Nanobody mutations against a Bacteroidales tetratricopeptide repeat protein

Target, a tetratricopeptide repeat protein from Bacteroidales: MEARYNNIRTLISEEKLEQAIKEIDEIIAQDANQDIAYYLKGNVFRKQQDWQNAINNYSLAIEINPSSPAKDARDMCIEILNFYNTDMYNH

Starting nanobody, numbered sequentially along the chain: QVQLQESGGGLVQPGGSLRLSCAASGSISDFRLLGWYRQPPGKQREWVATILRSGRLLYADSVKGRFAISRDNAKNTVYLQMNDLKPEDTAVYYCNASNKGTKSWGQGTQVTVSS

This is the structural model for those sequences.
């Protein structure tokens, strides 16, 4: 499993995002309880500037594992999304 | 530590419906993840559906719109309503409960979809 996650991290760093998603989805199809898979999927969506899907996947990782590094990543995405939506309308 | 027992499997025609139940020996309200997995003949076990402690529902793409996971905390039971069943849904279905990396599995119930 760790080798599989390291390969996915490499794919993400090399901007091979569609391949990364395919590998992540194969892991989830075998075990939906893998918090790291949702964290990495969030990282892919963040690089695609898909803030809502990034937040959604980070939230899954945090709910499965409250110690996930996805918490800080999600907070950053929320700040970005709030900037685009103006604070007055996002209470 | 919780023991899980599935029931409700059987033989059904394509387009039919079944409701699976998973009875737990103790409280299910504390588990972060409750779910269903299935093992088709000759294939690896695959994820079907999950209900999180928050009530959030997740589904594999192959079952979205056809299956519905639910729970009854008072009865310590997890359900899987399966509608519009297809031959590819044929599998042994397993209930799973997970908390902090500890997983409990049931023994499985056979679902066969055949004309």
């Amino acid at each position: 499993m760790e080798a599989r996650y390291n390969n996915i991290r490499t794919l993400i760093s090399e901007e091979k995002l569609e391949q990364a998603i395919k590998e992540i989805d194969e892991i989830i199809a075998q075990d939906a309880n893998q918090d790291i898979a949702y964290y990495l999927k969030g990282n892919v969506f963040r690089k695609q500037q898909d803030w809502q899907n990034a937040i959604n996947n980070y939230s899954l990782a945090i709910e499965i594992n409250p110690s996930s590094p996805a918490k800080d990543a999600r907070d950053m995405c929320i700040e970005i999304l709030n900037f685009y939506n103006t604070d007055m309308y996002n209470h | 530590q919780v023991q899980l027992q599935e029931s409700g499997g059987g033989l059904v025609q394509p387009g039919g419906s079944l409701r699976l139940s998973c009875a737990a020996s103790g409280s299910i309200s504390d588990f972060r993840l409750l779910g269903w997995y299935r093992q088709p003949p000759g294939k690896q076990r695959e994820w079907v559906a999950t209900i999180l402690r928050s009530g959030r529902l997740l589904y594999a793409d192959s079952v979205k719109g056809r299956f519905a996971i639910s729970r009854d905390n008072a009865k310590n039971t997890v359900y899987l309503q399966m509608n519009d069943l297809k031959p590819e849904d044929t599998a042994v279905y397993y209930c799973n409960a997970s908390n902090k990396g500890t997983k409990s599995w049931g023994q499985g119930t056979q679902v066969t979809v055949s004309s």

All structures and effects on binding here are computer predictions, not measurements.

1. L33V/L52W is expected to be a much weaker binder than the starting design. The nanobody's Leu33 in CDR1 lies against target Asn33 and Ile64, and its Leu52 in CDR2 rests on target Glu63. The mutant has no reliable binding pose. Valine may fall short or tryptophan may crowd the target, but the two effects cannot be separated.

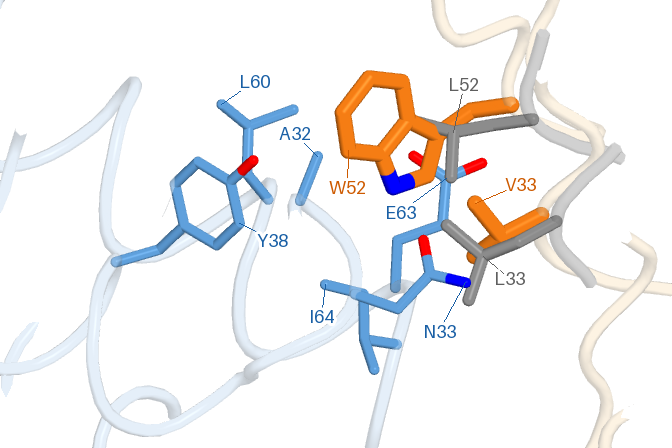
L33V/L52W near target Asn33, Glu63 and Ile64, with old side chains gray, new ones orange and target residues blue. The close-ups each come from a single predicted structure, whose polar contacts are dashed; only those that persist from model to model count as bonds in the text.

2. With T50M/R56H/S98T, we again expect a much weaker binder. Arg56 in CDR2 lies along target Leu60, while Thr50 (CDR2) and Ser98 (CDR3) only graze target Ala32 and Asn33. Histidine has less reach than arginine and methionine needs more room than threonine, though without a dependable pose either explanation is a guess.

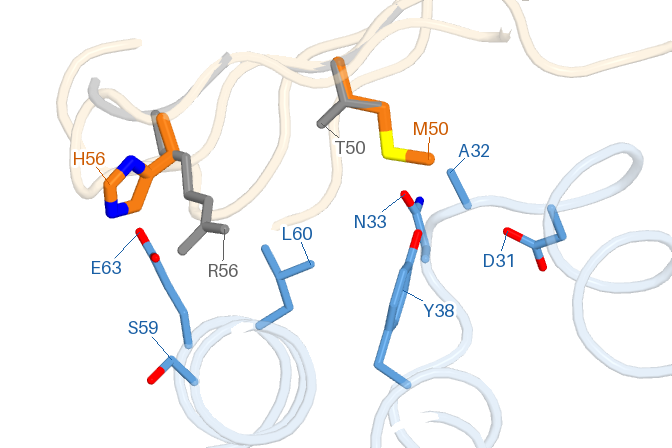
R56H and T50M with target Ala32, Asn33 and Leu60.

3. R32Y/L33M/K103H is also expected to bind far more weakly. It alters the CDR1 contacts, from Arg32 to target Pro66 and from Leu33 to target Asn33 and Ile64. It also replaces Lys103 in CDR3, which forms a salt bridge with target Asp31. The mutant's placement is uncertain, and no one mutation can be blamed.

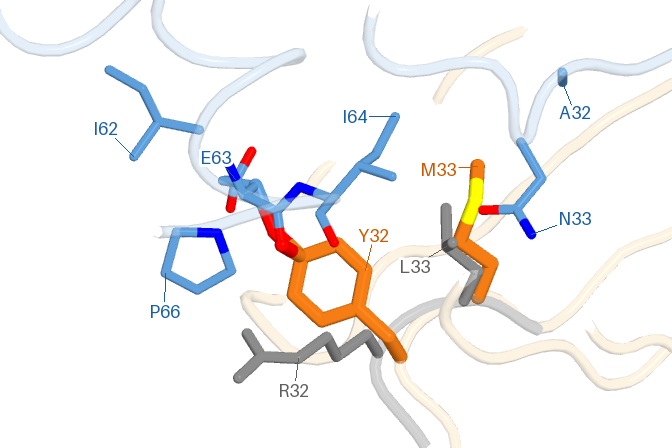
R32Y/L33M beside target Asn33, Ile64 and Pro66.

4. S98N alone gives what is expected to be a weaker binder. Ser98 hardly reaches target Asn33, whereas the larger asparagine sits against it. The contacts don't explain the decline, but they do show that touching more of the target need not help.

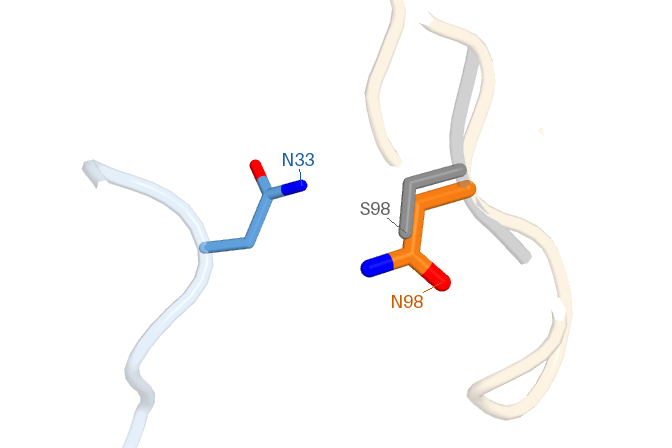
S98N next to target Asn33.

5. Expect a much weaker binder from N96P. Asn96 in CDR3 hydrogen bonds to target Asn33, and with proline there the complex cannot be placed reliably. Proline has no polar side chain and restricts the backbone, so the cost could come from the missing bond, a distorted CDR3, or both.

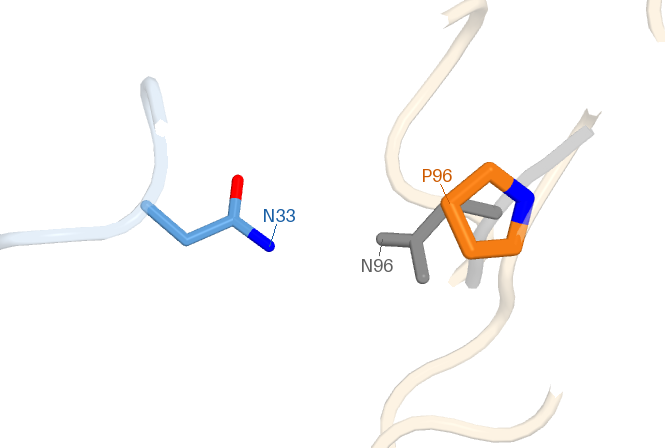
N96P next to target Asn33.

6. S54K/R56H is likewise expected to be a far weaker binder. These CDR2 mutations replace Ser54, which hydrogen bonds to target Glu63, and Arg56, which touches target Leu60. A lysine near a glutamate looks attractive on paper, but no convincing pose emerges. Serine's short reach may matter more than charge, although R56H could also be responsible.

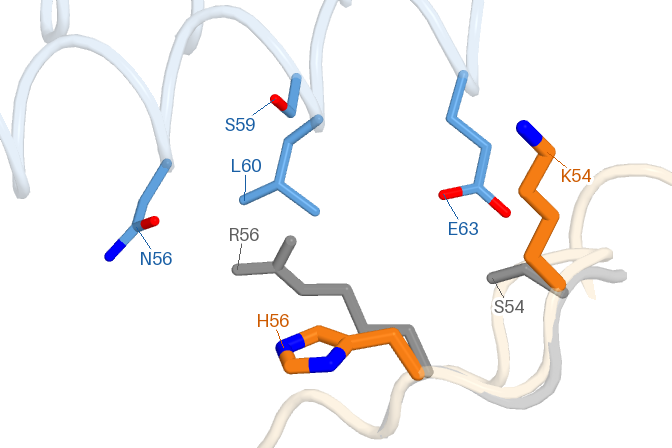
S54K/R56H near target Leu60 and Glu63.

7. L33T is expected to be a stronger binder and becomes the running best. Threonine gives up leucine's contact with target Ile64, but stays against target Asn33 and adds a hydrogen bond to it. Framework Trp47 also gains side-chain contact with target Ala29. A small hydroxyl-bearing residue probably suits the polar amide of the target's asparagine better than a purely hydrophobic one.

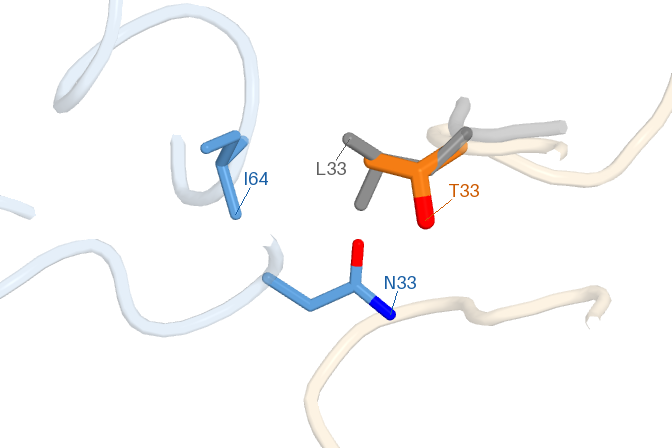
L33T with target Asn33 and Ile64.

8. Made on that running best, T33S/N96H is expected to be a much weaker binder. The nanobody's Thr33 and Asn96 both hydrogen bond to target Asn33. Their replacements can form hydrogen bonds too, yet the mutant has no trustworthy pose, suggesting that size and geometry count at one or both positions.

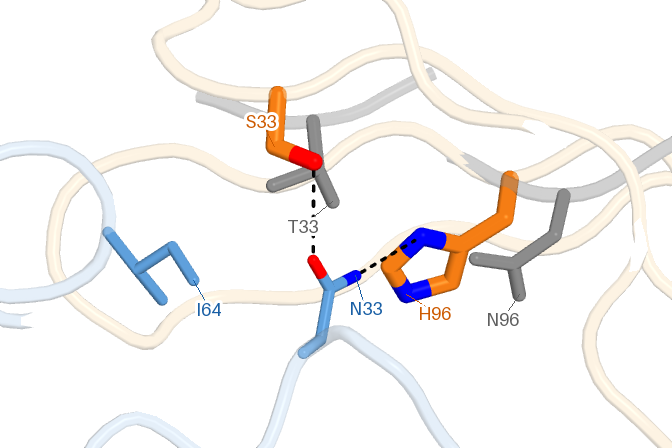
T33S/N96H with target Asn33 and Ile64.

9. R32V/L52R should be a far weaker binder, according to the prediction. In the running best, Arg32 hydrogen bonds to the backbone of target Glu63 and touches target Pro66, while Leu52 lies against that same glutamate. Valine's side chain cannot make such a bond, and arginine puts a long, charged group where leucine fitted. Where the mutant would sit is unclear.

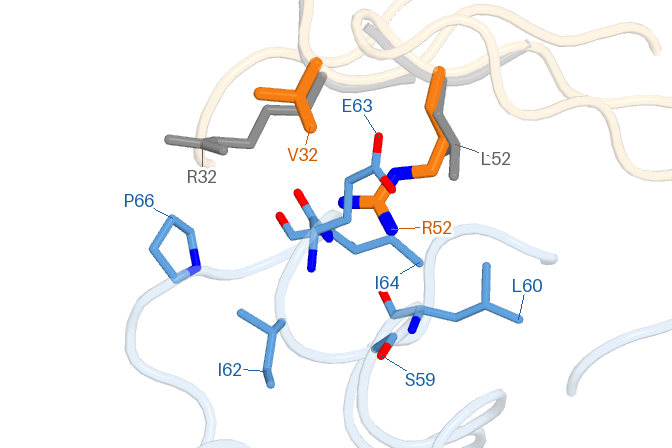
R32V/L52R near target Glu63 and Pro66.

10. For L52I/S54R, the expectation is a much weaker binder. Both original residues meet target Glu63, with Ser54 now bonding to it through both backbone and side chain. Isoleucine branches closer to the backbone than leucine, and arginine is far larger than serine. Either could upset this close fit, and no dependable pose remains.

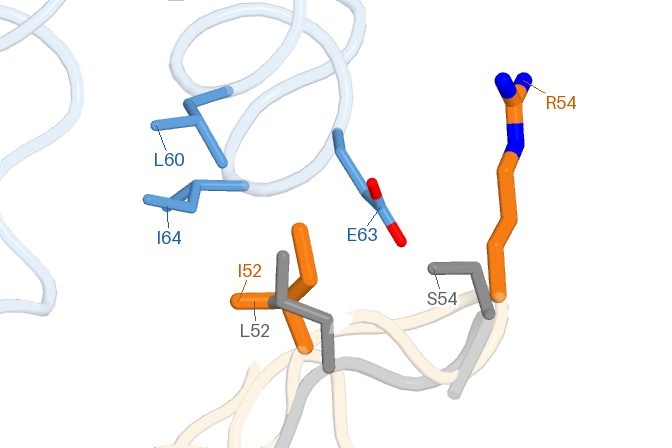
L52I/S54R around target Glu63.

11. S54R/S98T is expected to be a much weaker binder too, even with Leu52 intact. Ser54's bonds to target Glu63 are more substantial than Ser98's glancing contact with target Asn33, making S54R the likelier culprit. That stays an inference, since neither is tested alone and the modelled complex is unreliable.

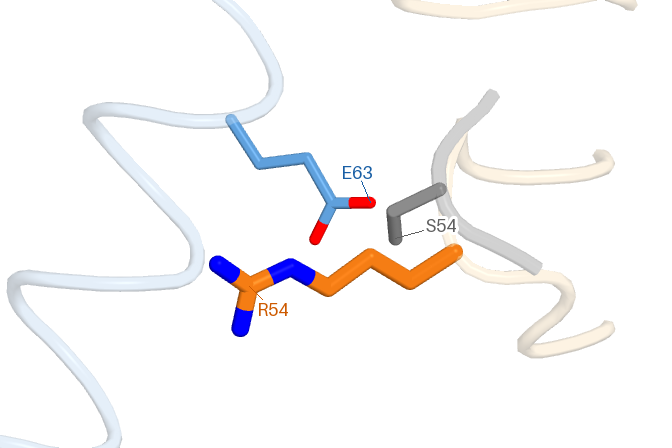
S54R facing target Glu63.

12. L52P/R56K/S98N yields a design expected to bind far more weakly. In the running best, Arg56 touches target Leu60 and forms a salt bridge with target Glu63, Leu52's partner. Lysine keeps the charge but not the shape, proline may bend CDR2, and S98N was unfavorable in design 4. No clear pose is available to distinguish these possibilities.

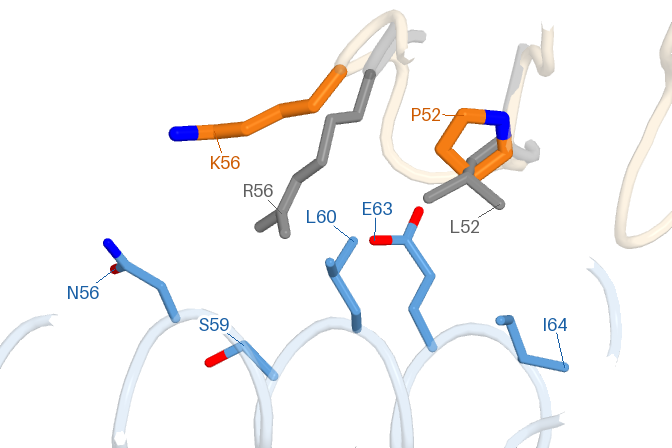
L52P/R56K near target Leu60 and Glu63.

13. A much weaker binder is expected from L58F/K100W. Leu58 in CDR2 makes a hydrophobic contact with target Leu60, and Lys100 in CDR3 just brushes target Pro66. The two aromatic rings may be too bulky for these spots, though the mutant's position is too uncertain to show a clash.

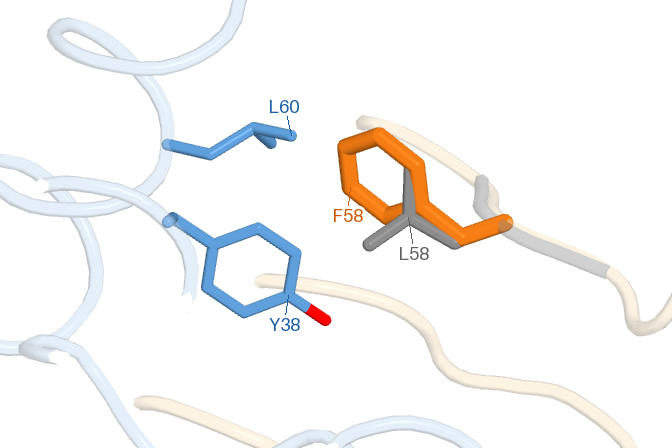
L58F with target Tyr38 and Leu60.

14. T33L/L58A/K103Q is predicted to be a far weaker binder. Restoring leucine undoes design 7's hydrogen bond to target Asn33, alanine offers less surface to target Leu60, and glutamine lacks the charge for a salt bridge with target Asp31. The model finds no secure arrangement, and the loss cannot be divided among the three.

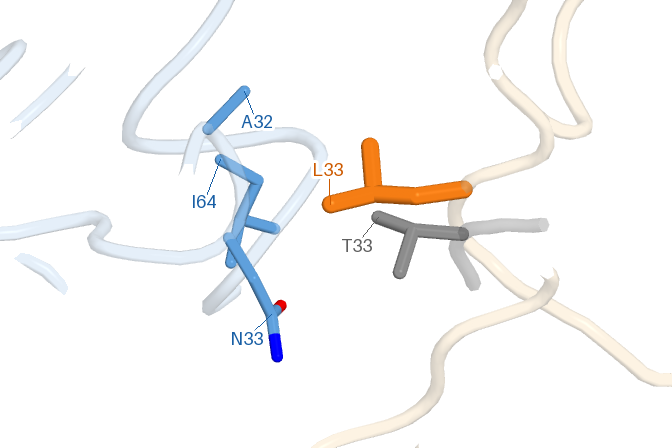
T33L near target Ala32, Asn33 and Ile64.

15. With T33S/T50W/L52Y, the design is again expected to be a much weaker binder. Serine drops a methyl group beside target Asn33, while large rings replace Thr50, near target Ala32, and Leu52, against target Glu63. Crowding around CDR2 is plausible, but there is no reliable pose to confirm it.

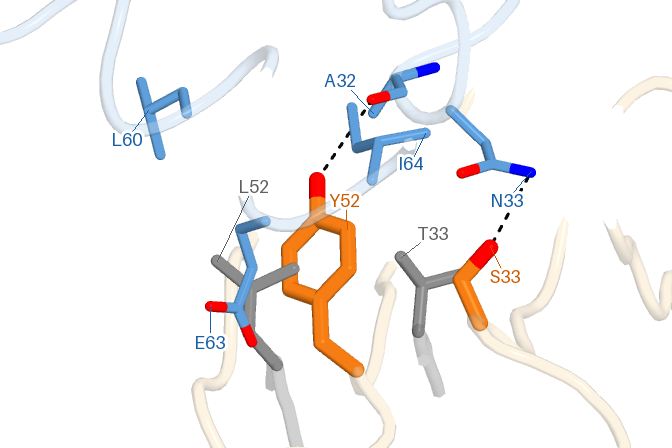
T33S and L52Y with target Asn33, Leu60 and Glu63.

16. S54R/L58V is expected to bind much more weakly. It replaces the serine bonded to target Glu63 and shortens the side chain touching target Leu60, leaving the binding mode unresolved. Every design with a long basic residue at nanobody position 54 has fared badly, though always alongside another mutation.

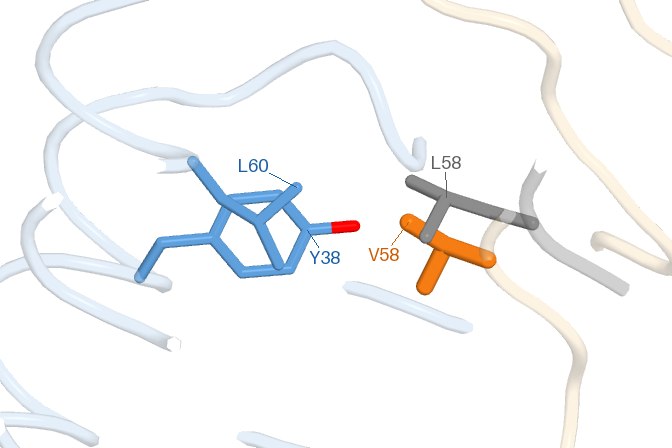
L58V with target Tyr38 and Leu60.

17. R53L/R56F/K103L makes for a much weaker expected binder. Originally, Arg53 in CDR2 skims target Glu63, Arg56 engages target Leu60 and Glu63, and Lys103 pairs with target Asp31. The mutant docks differently: Leu53's backbone bonds to target Glu79, Phe56 meets target Met76 and Ile80, and Leu103 touches target His91. Swapping three positive charges for hydrophobic groups may make the original, acidic site less suitable.

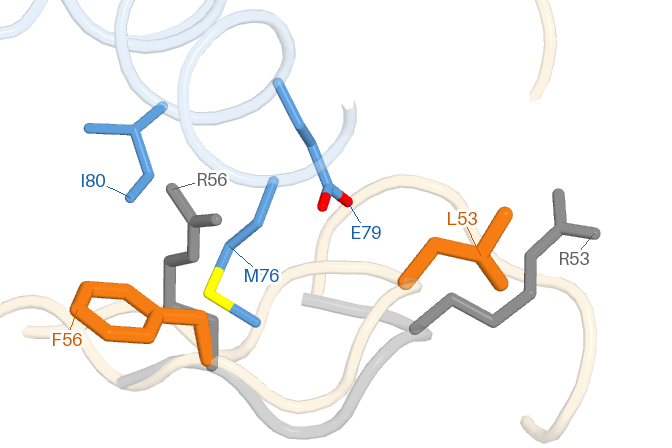
R53L/R56F with target Met76, Glu79 and Ile80.

18. S98N/K100P is expected to be a stronger binder and takes over as the running best. Asn98 settles against target Asn33, and Pro100 lies against target Asn65, where lysine only brushed target Pro66. Thr33 keeps its hydrogen bond to target Asn33 but loses its other close contact there. Proline may steady CDR3 in a useful shape. However, although S98N alone was unfavorable, that was before L33T, so K100P cannot take sole credit.

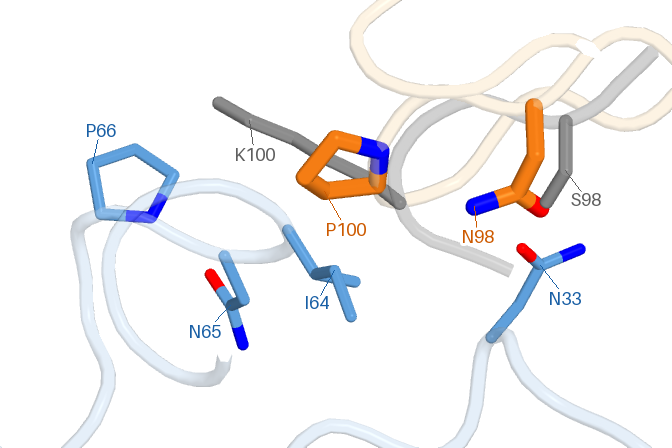
S98N/K100P with target Asn33, Asn65 and Pro66.

19. Added to that design, L34M/L57I/K103S is expected to be a stronger binder still, and is carried forward. Nanobody positions 34 (CDR1) and 57 (CDR2) have no consistent target contact before or after. Ser103 has none either, so Lys103's salt bridge with target Asp31 is gone. The contacts don't explain the gain, but the bridge is evidently dispensable in this combination.

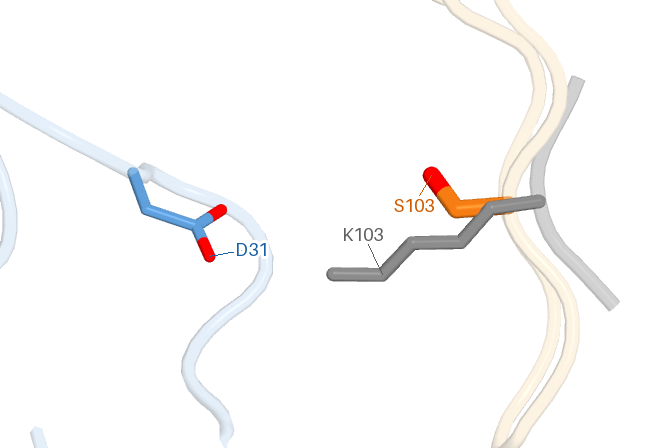
K103S near target Asp31.

Design 19 is the best overall. It carries L33T/L34M/L57I/S98N/K100P/K103S, has a confidently modelled interface, and is expected to be a much stronger binder than the starting nanobody.

Final sequence: QVQLQESGGGLVQPGGSLRLSCAASGSISDFRTMGWYRQPPGKQREWVATILRSGRILYADSVKGRFAISRDNAKNTVYLQMNDLKPEDTAVYYCNANNPGTSSWGQGTQVTVSS

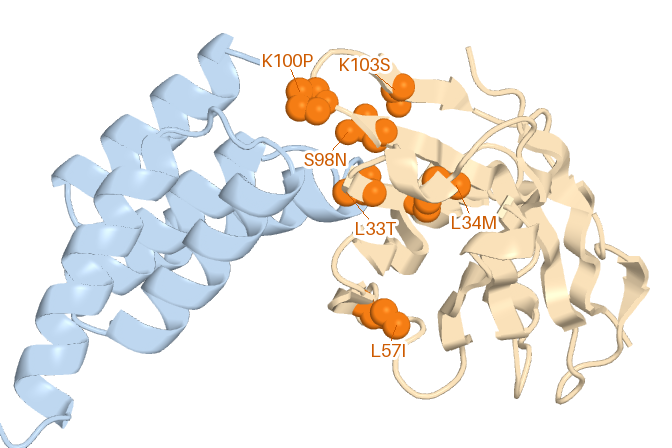
The final complex, with the target pale blue, the nanobody pale orange and side chains that differ from the start as orange spheres.

The predictions favor a binder that surrounds target Asn33 with compact polar side chains. Nanobody Thr33 and Asn96 hydrogen bond to it, and Asn98 sits alongside. The single mutations give the clearest evidence, favoring threonine over leucine at position 33 and asparagine over proline at 96. Asn98 is supported only together with Pro100, which meets target Asn65.

On the helix bearing target Leu60 and Glu63, the predictions favor keeping the original CDR2 contacts. That means medium-sized aliphatic side chains at 52 and 58, a small hydroxyl at 54 to bond with the glutamate, and Arg56 lying along the leucine. In CDR1, the long Arg32 reaches the backbone of target Glu63 and touches target Ile64 and Pro66.

The framework carries the rest, though it was never mutated. Aromatic Trp47 covers target Ile28, Ala29 and Ala32 and makes a backbone hydrogen bond to Ala29. Tyr37 bonds to the backbone of target Ala32, and Gln44 to target Gln30.

The predictions argue against bulky residues at nanobody positions 50 and 52, long basic ones at 54, and replacing Leu52, Arg56 or Leu58 even conservatively, although all of that evidence comes from combined mutations. They do not require a salt bridge to target Asp31, and they give no reason to add a positive charge simply because a target glutamate is nearby.